Engineer: The target is a terminase from Bacteroidales, possibly a single domain of it, and the site is a mostly helical surface. The binder is a 63-residue minibinder.

Target: MTKKEIEIRKGYAFRLFMSGESQKAIAKTIGSSEVTVSRWANKEGWEQQRQDQNTSTLTLANMMMQAAKKMSELIISNIESGNADIDSITKCSDNLCKIMKAAERIANTVTRATVIDVIIALDRWIVERSKTDSNLTPELVDTITNLHRGYIEHITENELN

Starting binder: LKKHIKKLLKYKKQLEAALEKNPAPSPKTRRILSKMAKELEKYEKAAKEMVKSGKNPATASSR

Predicted starting complex, target first:
């Protein structure tokens, strides 16, 4: 394989790894050995990079929701067993409600920001394509991008719909 | 934003450790949950401000 072919294949493997694919599945998908994928992952620190991705805002919100659900299950179990410290149960439940509501609001905020980023990237792609696509007249491009900005304003003030 | 994330992950680990030793609601777990709730609200406020300025909280470094 050429140096460029190796880099392309490694880049694809990295994207699959970051999406959560196992090294075995990655090797099968890209037609490489598990040893090769393991060597790339170790040399380039893919596990650390995946851990960094897992601390992203959306992953954080999901993780906090999961922690809140686990504690909620323990509260229910303690109530059912009759061994309840009512003051602790009440105050933990209040804090769990706050965590769950805040995590939900954070996820919605990030989802809106991500949609905005995608729309901006799409507009850049449309402008670049218009250089070689005569169907994309300046007037059409302006119309499309103005509509996109209108939608961005809409979702900034409203829920995603 | 990354500083809030690190604190929240620390509190999550503290909660998990506390529940491993005592799998029940307690004053200790209440305090950990309170710290998590407060830090999440700070993170939410910072994230909303970043969106108002045209930035994405998921990709931007926080103060």
């Amino acid at each position: 394989m050429t140096k460029k072919e190796i880099e392309i294949r490694k880049g694809y493997a990295f994207r699959l790894f970051m999406s959560g694919e196992s090294q075995k599945a990655i090797a099968k998908t890209i037609g490489s050995s598990e040893v090769t994928v393991s060597r790339w992952a170790n040399k380039e620190g893919w596990e650390q990079q995946r851990q960094d991705q897992n601390t992203s805002t959306l992953t954080l919100a999901n993780m906090m929701m999961q922690a809140a659900k686990k504690m909620s299950e323990l509260i229910i179990s303690n109530i059912e067993s009759g061994n309840a410290d009512i003051d602790s149960i009440t105050k933990c439940s209040d804090n769990l409600c706050k965590i769950m509501k805040a995590a939900e609001r954070i996820a919605n905020t990030v989802t809106r920001a991500t949609v905005i980023d995608v729309i901006i990237a799409l507009d850049r792609w449309i402008v670049e394509r218009s250089k070689t696509d005569s169907n994309l007249t300046p007037e059409l491009v302006d119309t499309i991008t103005n509509l996109h900005r209108g939608y961005i304003e809409h979702i900034t003030e409203n829920e995603l719909n | 934003l990354k500083k809030h994330i690190k604190k929240l992950l620390k509190y999550k680990k503290q909660l998990e450790a506390a529940l491993e030793k005592n799998p029940a609601p307690s004053p200790k777990t209440r305090r950990i949950l309170s710290k998590m709730a407060k830090e999440l609200e700070k993170y939410e406020k910072a994230a909303k401000e970043m969106v108002k300025s045209g930035k994405n909280p998921a990709t931007a470094s926080s103060r």

How do they fit together?

Analyst: The structures and the effect of every edit are computed predictions, not measurements. The binder lays two helices against a nonpolar stretch that includes target L60, M63, M64, M71, I99 and I106, with charged residues such as target K91, R105 and D117 nearby. Each step is compared with the incumbent, the best design so far.

Engineer: Does M36I, in helix 2, make the binder stick better?

Analyst: No, predicted binding stays roughly where it was. Binder M36 rests against target M64 and I99, while the shorter, branched isoleucine reaches only I99. The contact with M64 appears dispensable here, and the starting design remains the incumbent.

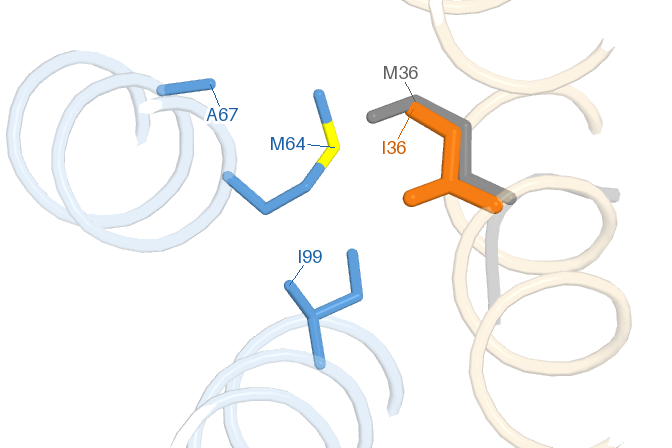
Binder edit M36I near target M64, A67 and I99, with the old side chain gray, the new one orange and target residues blue. These views use one predicted model apiece and draw its polar contacts as dashes; only those that persist from model to model count as bonds in the text.

Engineer: Does the variant with E41Q and E44D, both in helix 2, bind more tightly?

Analyst: No, binding is predicted to be far weaker. Binder E41 only grazes target K98 and A102, but E44 lies against target R105 and I106 and forms a salt bridge with R105. The shorter aspartate may miss that partner, though the variant cannot be placed reliably and neither edit is isolated.

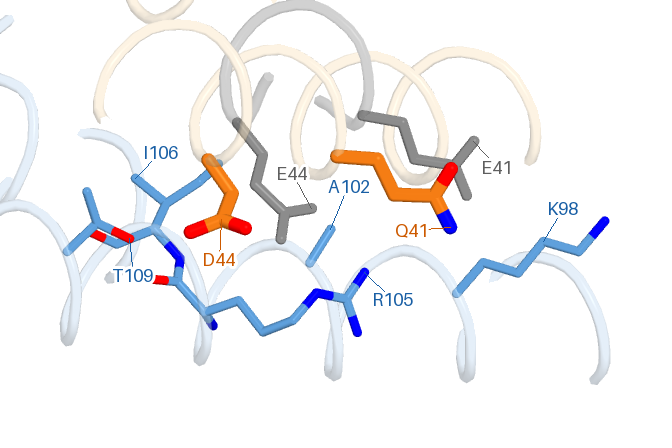
Binder edits E41Q and E44D, laid onto the incumbent's pose, with target K98, A102, R105, I106 and T109.

Engineer: Following A37D, in the same helix, how does the binder compare?

Analyst: It is predicted to bind far worse, with no dependable position on the target. Binder A37 lightly touches target N95, K98 and I99. Aspartate probably forces bulk and charge into a tight space.

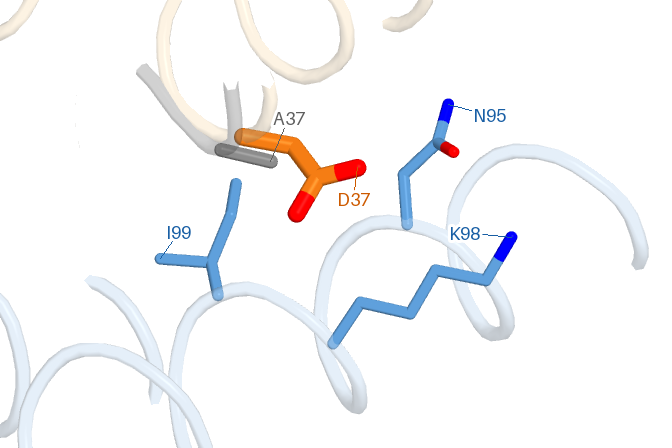
Binder edit A37D with target N95, K98 and I99.

Engineer: Is T29S, early in helix 2, favourable or unfavourable?

Analyst: Favourable in the prediction, so it is carried forward. Both side chains just brush target M71 and C92, which leaves the gain unexplained locally. Elsewhere, binder P23 gains a backbone hydrogen bond to target N78, and binder N56 loses its packing against target D117.

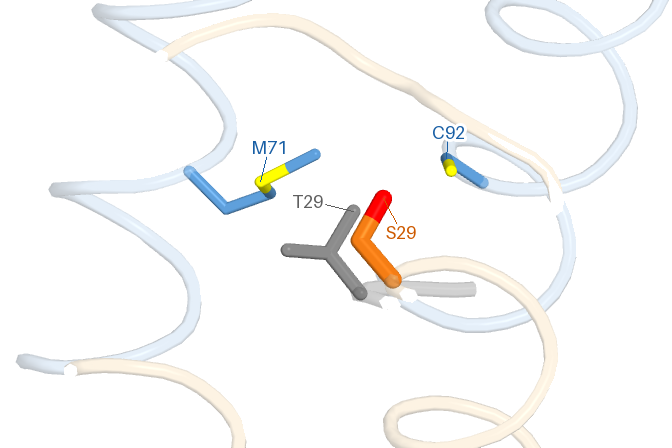
Binder edit T29S with target M71 and C92.

Engineer: Is S26T, in the loop between the helices, deleterious?

Analyst: Yes, it is predicted to be strongly deleterious. Binder S26 skims target S88 and C92, and the variant has no trustworthy placement. Threonine's extra methyl might crowd the turn, but the contacts do not establish that.

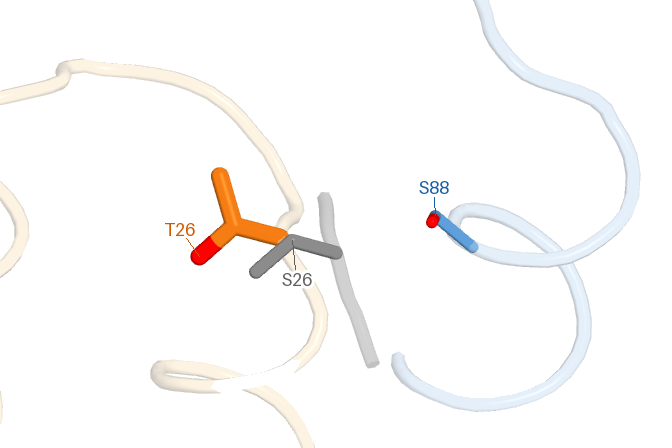
Binder edit S26T with target S88.

Engineer: Does K12F, in helix 1, improve binding?

Analyst: No, it makes predicted binding far worse. Binder K12 lies along target M63 and M64, and the variant's docking is uncertain. Methionines often suit aromatic partners, but this spot may accommodate lysine's slender, flexible chain better than a rigid ring.

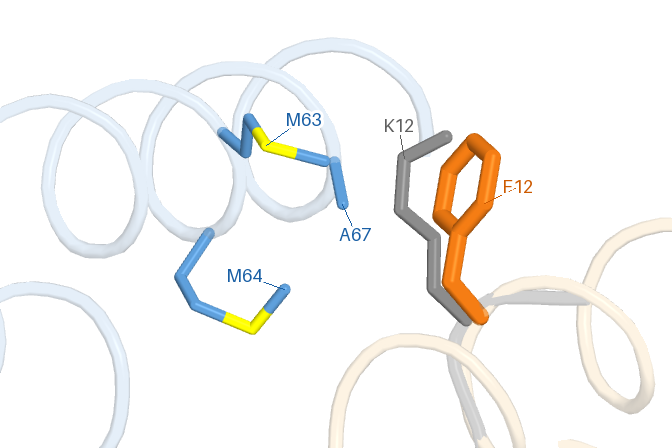
Binder edit K12F, laid onto the incumbent's pose, with target M63, M64 and A67.

Engineer: With R30E in helix 2, does the binder hold more tightly than the incumbent?

Analyst: Yes, it is predicted to bind more tightly. Binder R30 sits against the similarly charged target K91 and makes a backbone hydrogen bond to target N95. Glutamate contacts both target K91 and C92 and also hydrogen-bonds to N95. Relief of charge repulsion is the likely benefit, and R30E joins T29S in the incumbent.

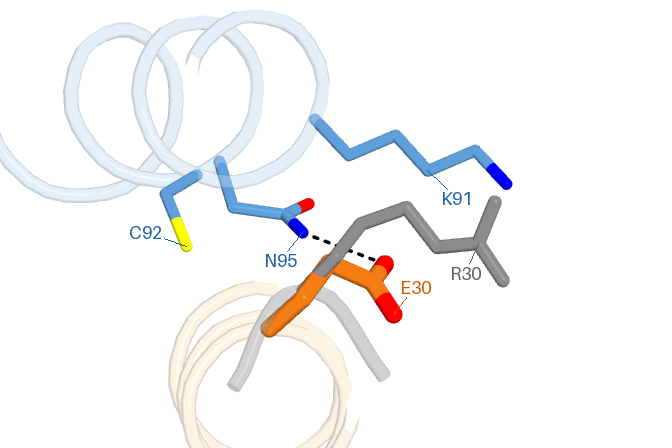
Binder edit R30E with target K91, C92 and N95.

Engineer: After E44Q in helix 2 and N56H in the tail, how does the binder compare?

Analyst: It is expected to bind far worse. Binder Q44 still touches target R105 and I106, but the neutral amide loses the salt bridge. Binder H56 keeps contact with target A113 while losing asparagine's hydrogen bonds to target T114 and D117. Either loss could matter, and the disappearance of a repulsion between binder K48 and target R105 does not compensate.

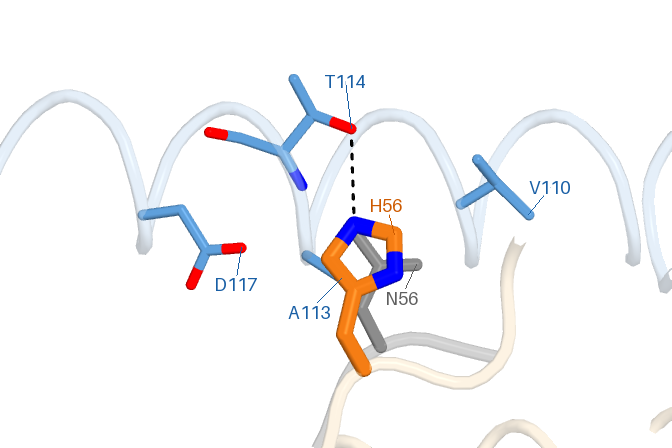
Binder edit N56H with target V110, A113, T114 and D117.

Engineer: Is L9F, in helix 1, favourable or unfavourable?

Analyst: Neither; it looks neutral in the prediction. Leucine and phenylalanine both rest on target M63, and binder L40 gains contact with target L60. The position seems to accept either nonpolar side chain, and the incumbent keeps leucine.

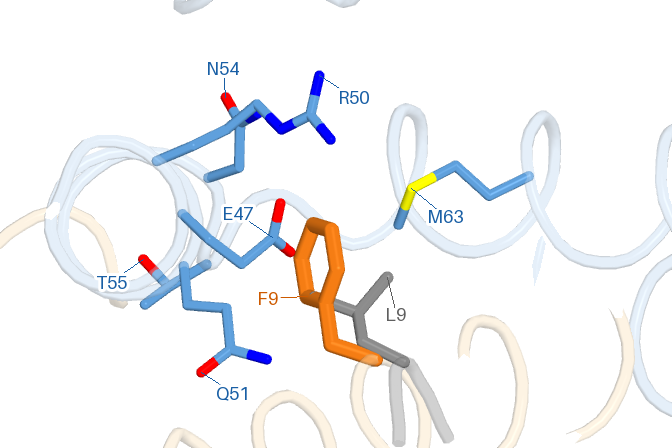
Binder edit L9F with target residues including Q51, T55 and M63.

Engineer: Are E30W and E41Y together deleterious?

Analyst: Yes, the pair is predicted to be deleterious. Binder W30 keeps glutamate's contacts with target K91 and C92, adds S88, and bonds to N95 through the backbone. Binder Y41 loses the faint contacts with target K98 and A102. Each edit removes a negative charge near a target lysine, which may outweigh the added packing, but their shares are unknown.

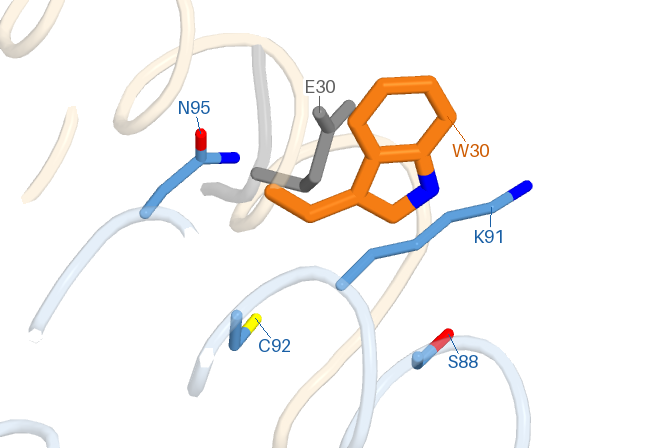
Binder edit E30W with target S88, K91, C92 and N95.

Engineer: Do L40D and K48V, both in helix 2, make the binder stick better?

Analyst: No, modelled binding becomes far worse, and no reliable arrangement emerges. Binder L40 nestles among target M64, I99, A102, A103 and I106, whereas binder K48 sits near the positive target R105. Burying aspartate in that nonpolar patch is the likelier problem, although the edits are not separated.

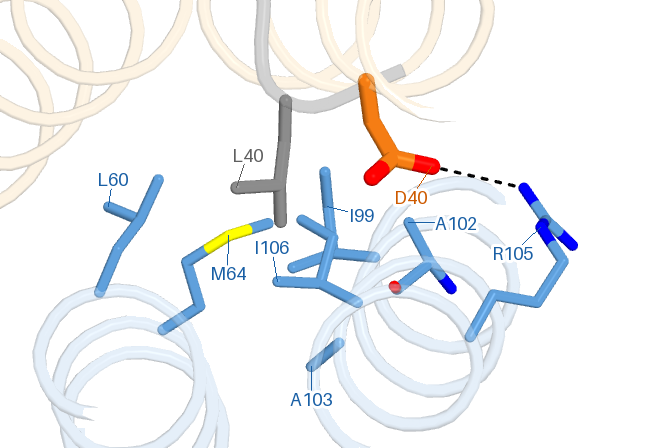
Binder edit L40D with target residues including M64, I99, A102, A103 and I106.

Engineer: Does the variant with K13R in helix 1 and Y43L in helix 2 bind more tightly?

Analyst: Yes, computed binding is tighter, and both edits enter the incumbent. Binder K13 has no lasting contact, but arginine reaches target Q48 and forms a salt bridge with target D52. Binder L43 keeps target I106, giving up tyrosine's packing against target T57 and L60 and its hydrogen bond to T57. Binder I5 now meets those two residues, and binder K6 meets target Q53. The salt bridge, the repacking or both may be responsible.

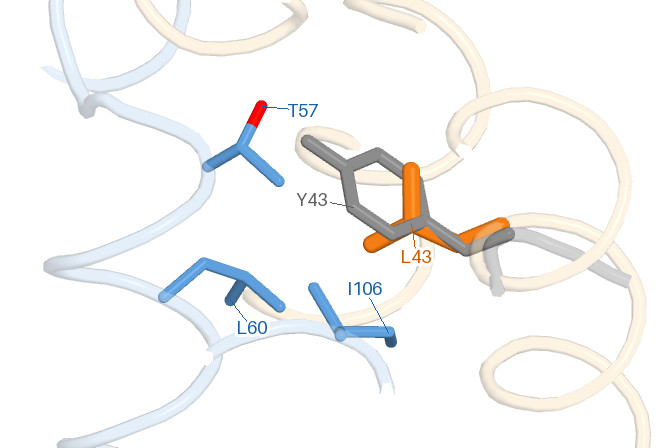
Binder edit Y43L with target T57, L60 and I106.

Engineer: Following P23F, in the connecting loop, how does the binder compare?

Analyst: It is predicted to bind far worse. Binder P23 grazes target L74 and N78, and phenylalanine only L74. Further away, binder K6, L8 and L9 lose contact with target Q53, M64 and M63 respectively, suggesting that the ring disturbs how helix 1 sits.

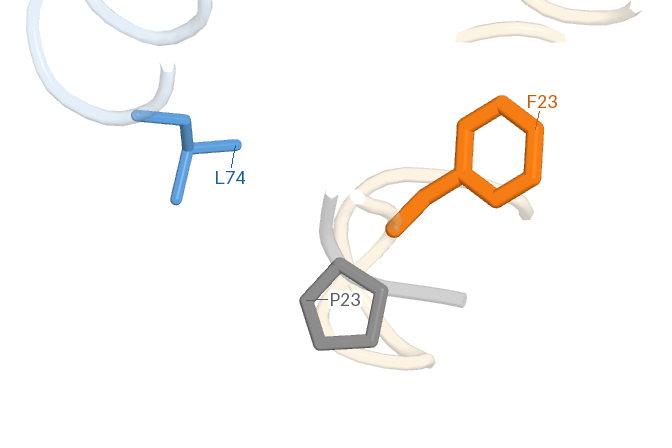
Binder edit P23F with target L74.

Engineer: Is S29T, which restores the original threonine, favourable or unfavourable?

Analyst: Neither; the prediction is neutral, so serine stays. Both residues make only marginal contact with target M71 and C92. Serine's earlier advantage may depend on the surrounding sequence, so it is weak grounds for a general rule.

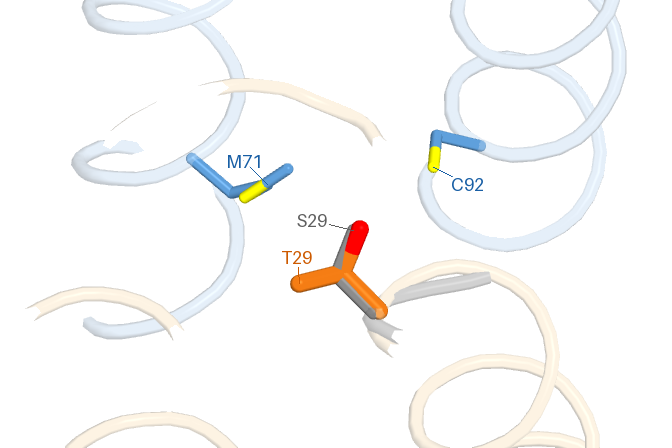
Binder edit S29T with target M71 and C92.

Engineer: Is P23I, together with R63D at the binder's C-terminus, deleterious?

Analyst: No, the pair is predicted to be neutral and is not kept. Binder I23 trades proline's light contacts for a backbone hydrogen bond to target N78, while binder position 63 has no stable contact either way. Proline therefore seems replaceable, and phenylalanine's problem may be its size or shape.

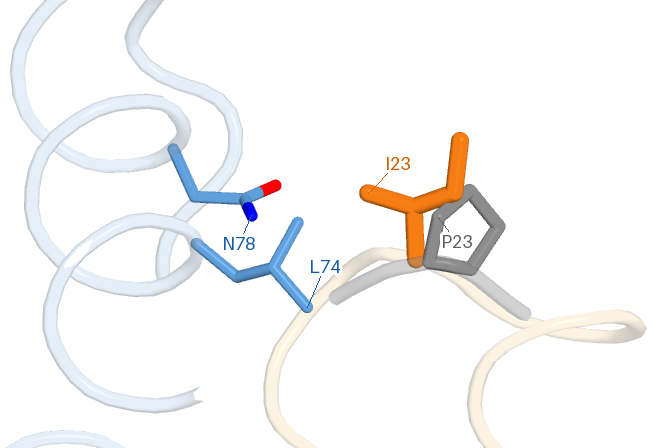
Binder edit P23I with target L74 and N78.

Engineer: Does R63A alone improve binding?

Analyst: No, predicted binding stays about level, and the incumbent stands. Neither side chain engages the target consistently, which fits a loose chain end. Binder K6 loses contact with target Q53, at no apparent cost.

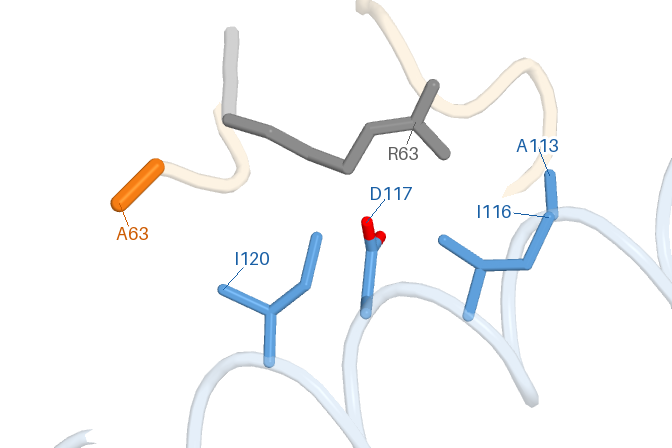
Binder edit R63A with target A113, I116, D117 and I120.

Engineer: Does A58W, in the tail, give tighter binding?

Analyst: No, modelled binding is weaker. Tryptophan presses against target V110, which alanine only brushes. However, binder N56 loses its hydrogen bond to target T114, and binder I5 and K6 lose target T57 and Q53. The large ring may gain its contact by displacing others.

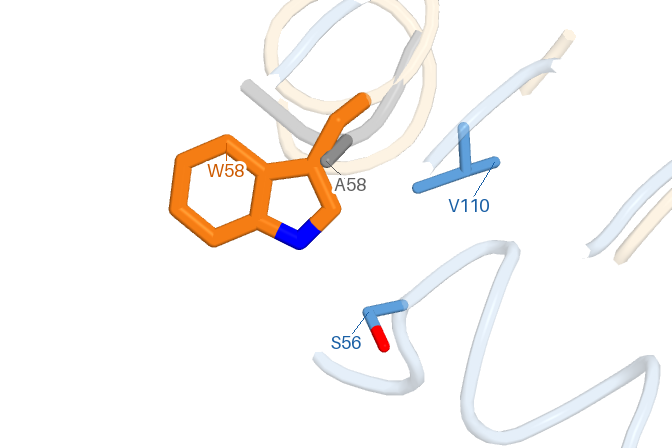
Binder edit A58W with target S56 and V110.

Engineer: Which design is best overall?

Analyst: The incumbent carrying K13R, T29S, R30E and Y43L. It is predicted to bind far better than the start, with a confidently modelled interface.

Final binder: LKKHIKKLLKYKRQLEAALEKNPAPSPKSERILSKMAKELEKLEKAAKEMVKSGKNPATASSR

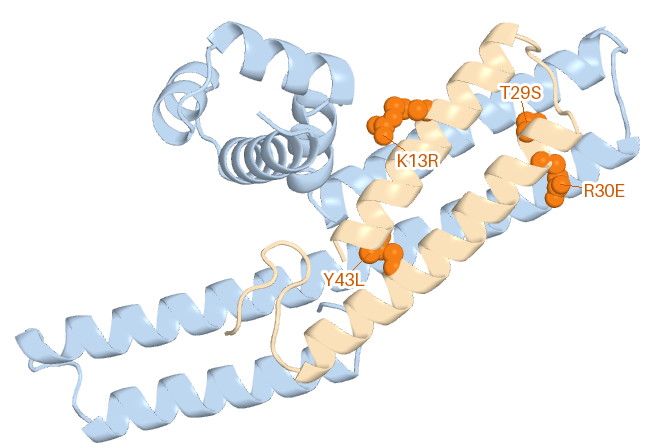
The final complex, with the target pale blue, the binder pale orange and the side chains changed by K13R, T29S, R30E and Y43L as orange spheres.

Engineer: What does this target want from a binder?

Analyst: The predictions favor a long nonpolar face with matching polar groups beside it. Binder I5, L8, L9 and the flexible K12 cover the region around target L60, M63 and M64, while binder L19 and P25 meet target M71. Binder L33, M36, L40 and L43 follow the target helix bearing I99 and I106. Phenylalanine at binder position 9 and isoleucine at 36 are tolerated without gain.

Around that face, they favor binder E30 beside target K91. They also favor keeping binder E44 opposite target R105 and binder N56 bonded to target T114 and D117, and adding binder R13 opposite target D52 together with L43, although this evidence comes from paired edits.

On the binder, they argue against aspartate at 37 and probably at 40, threonine in place of S26, phenylalanine at 12 or 23, and tryptophan at 58. Position 63 appears to matter little. Overall, the predictions favor complementary charges and side chains that fit the existing packing over added bulk.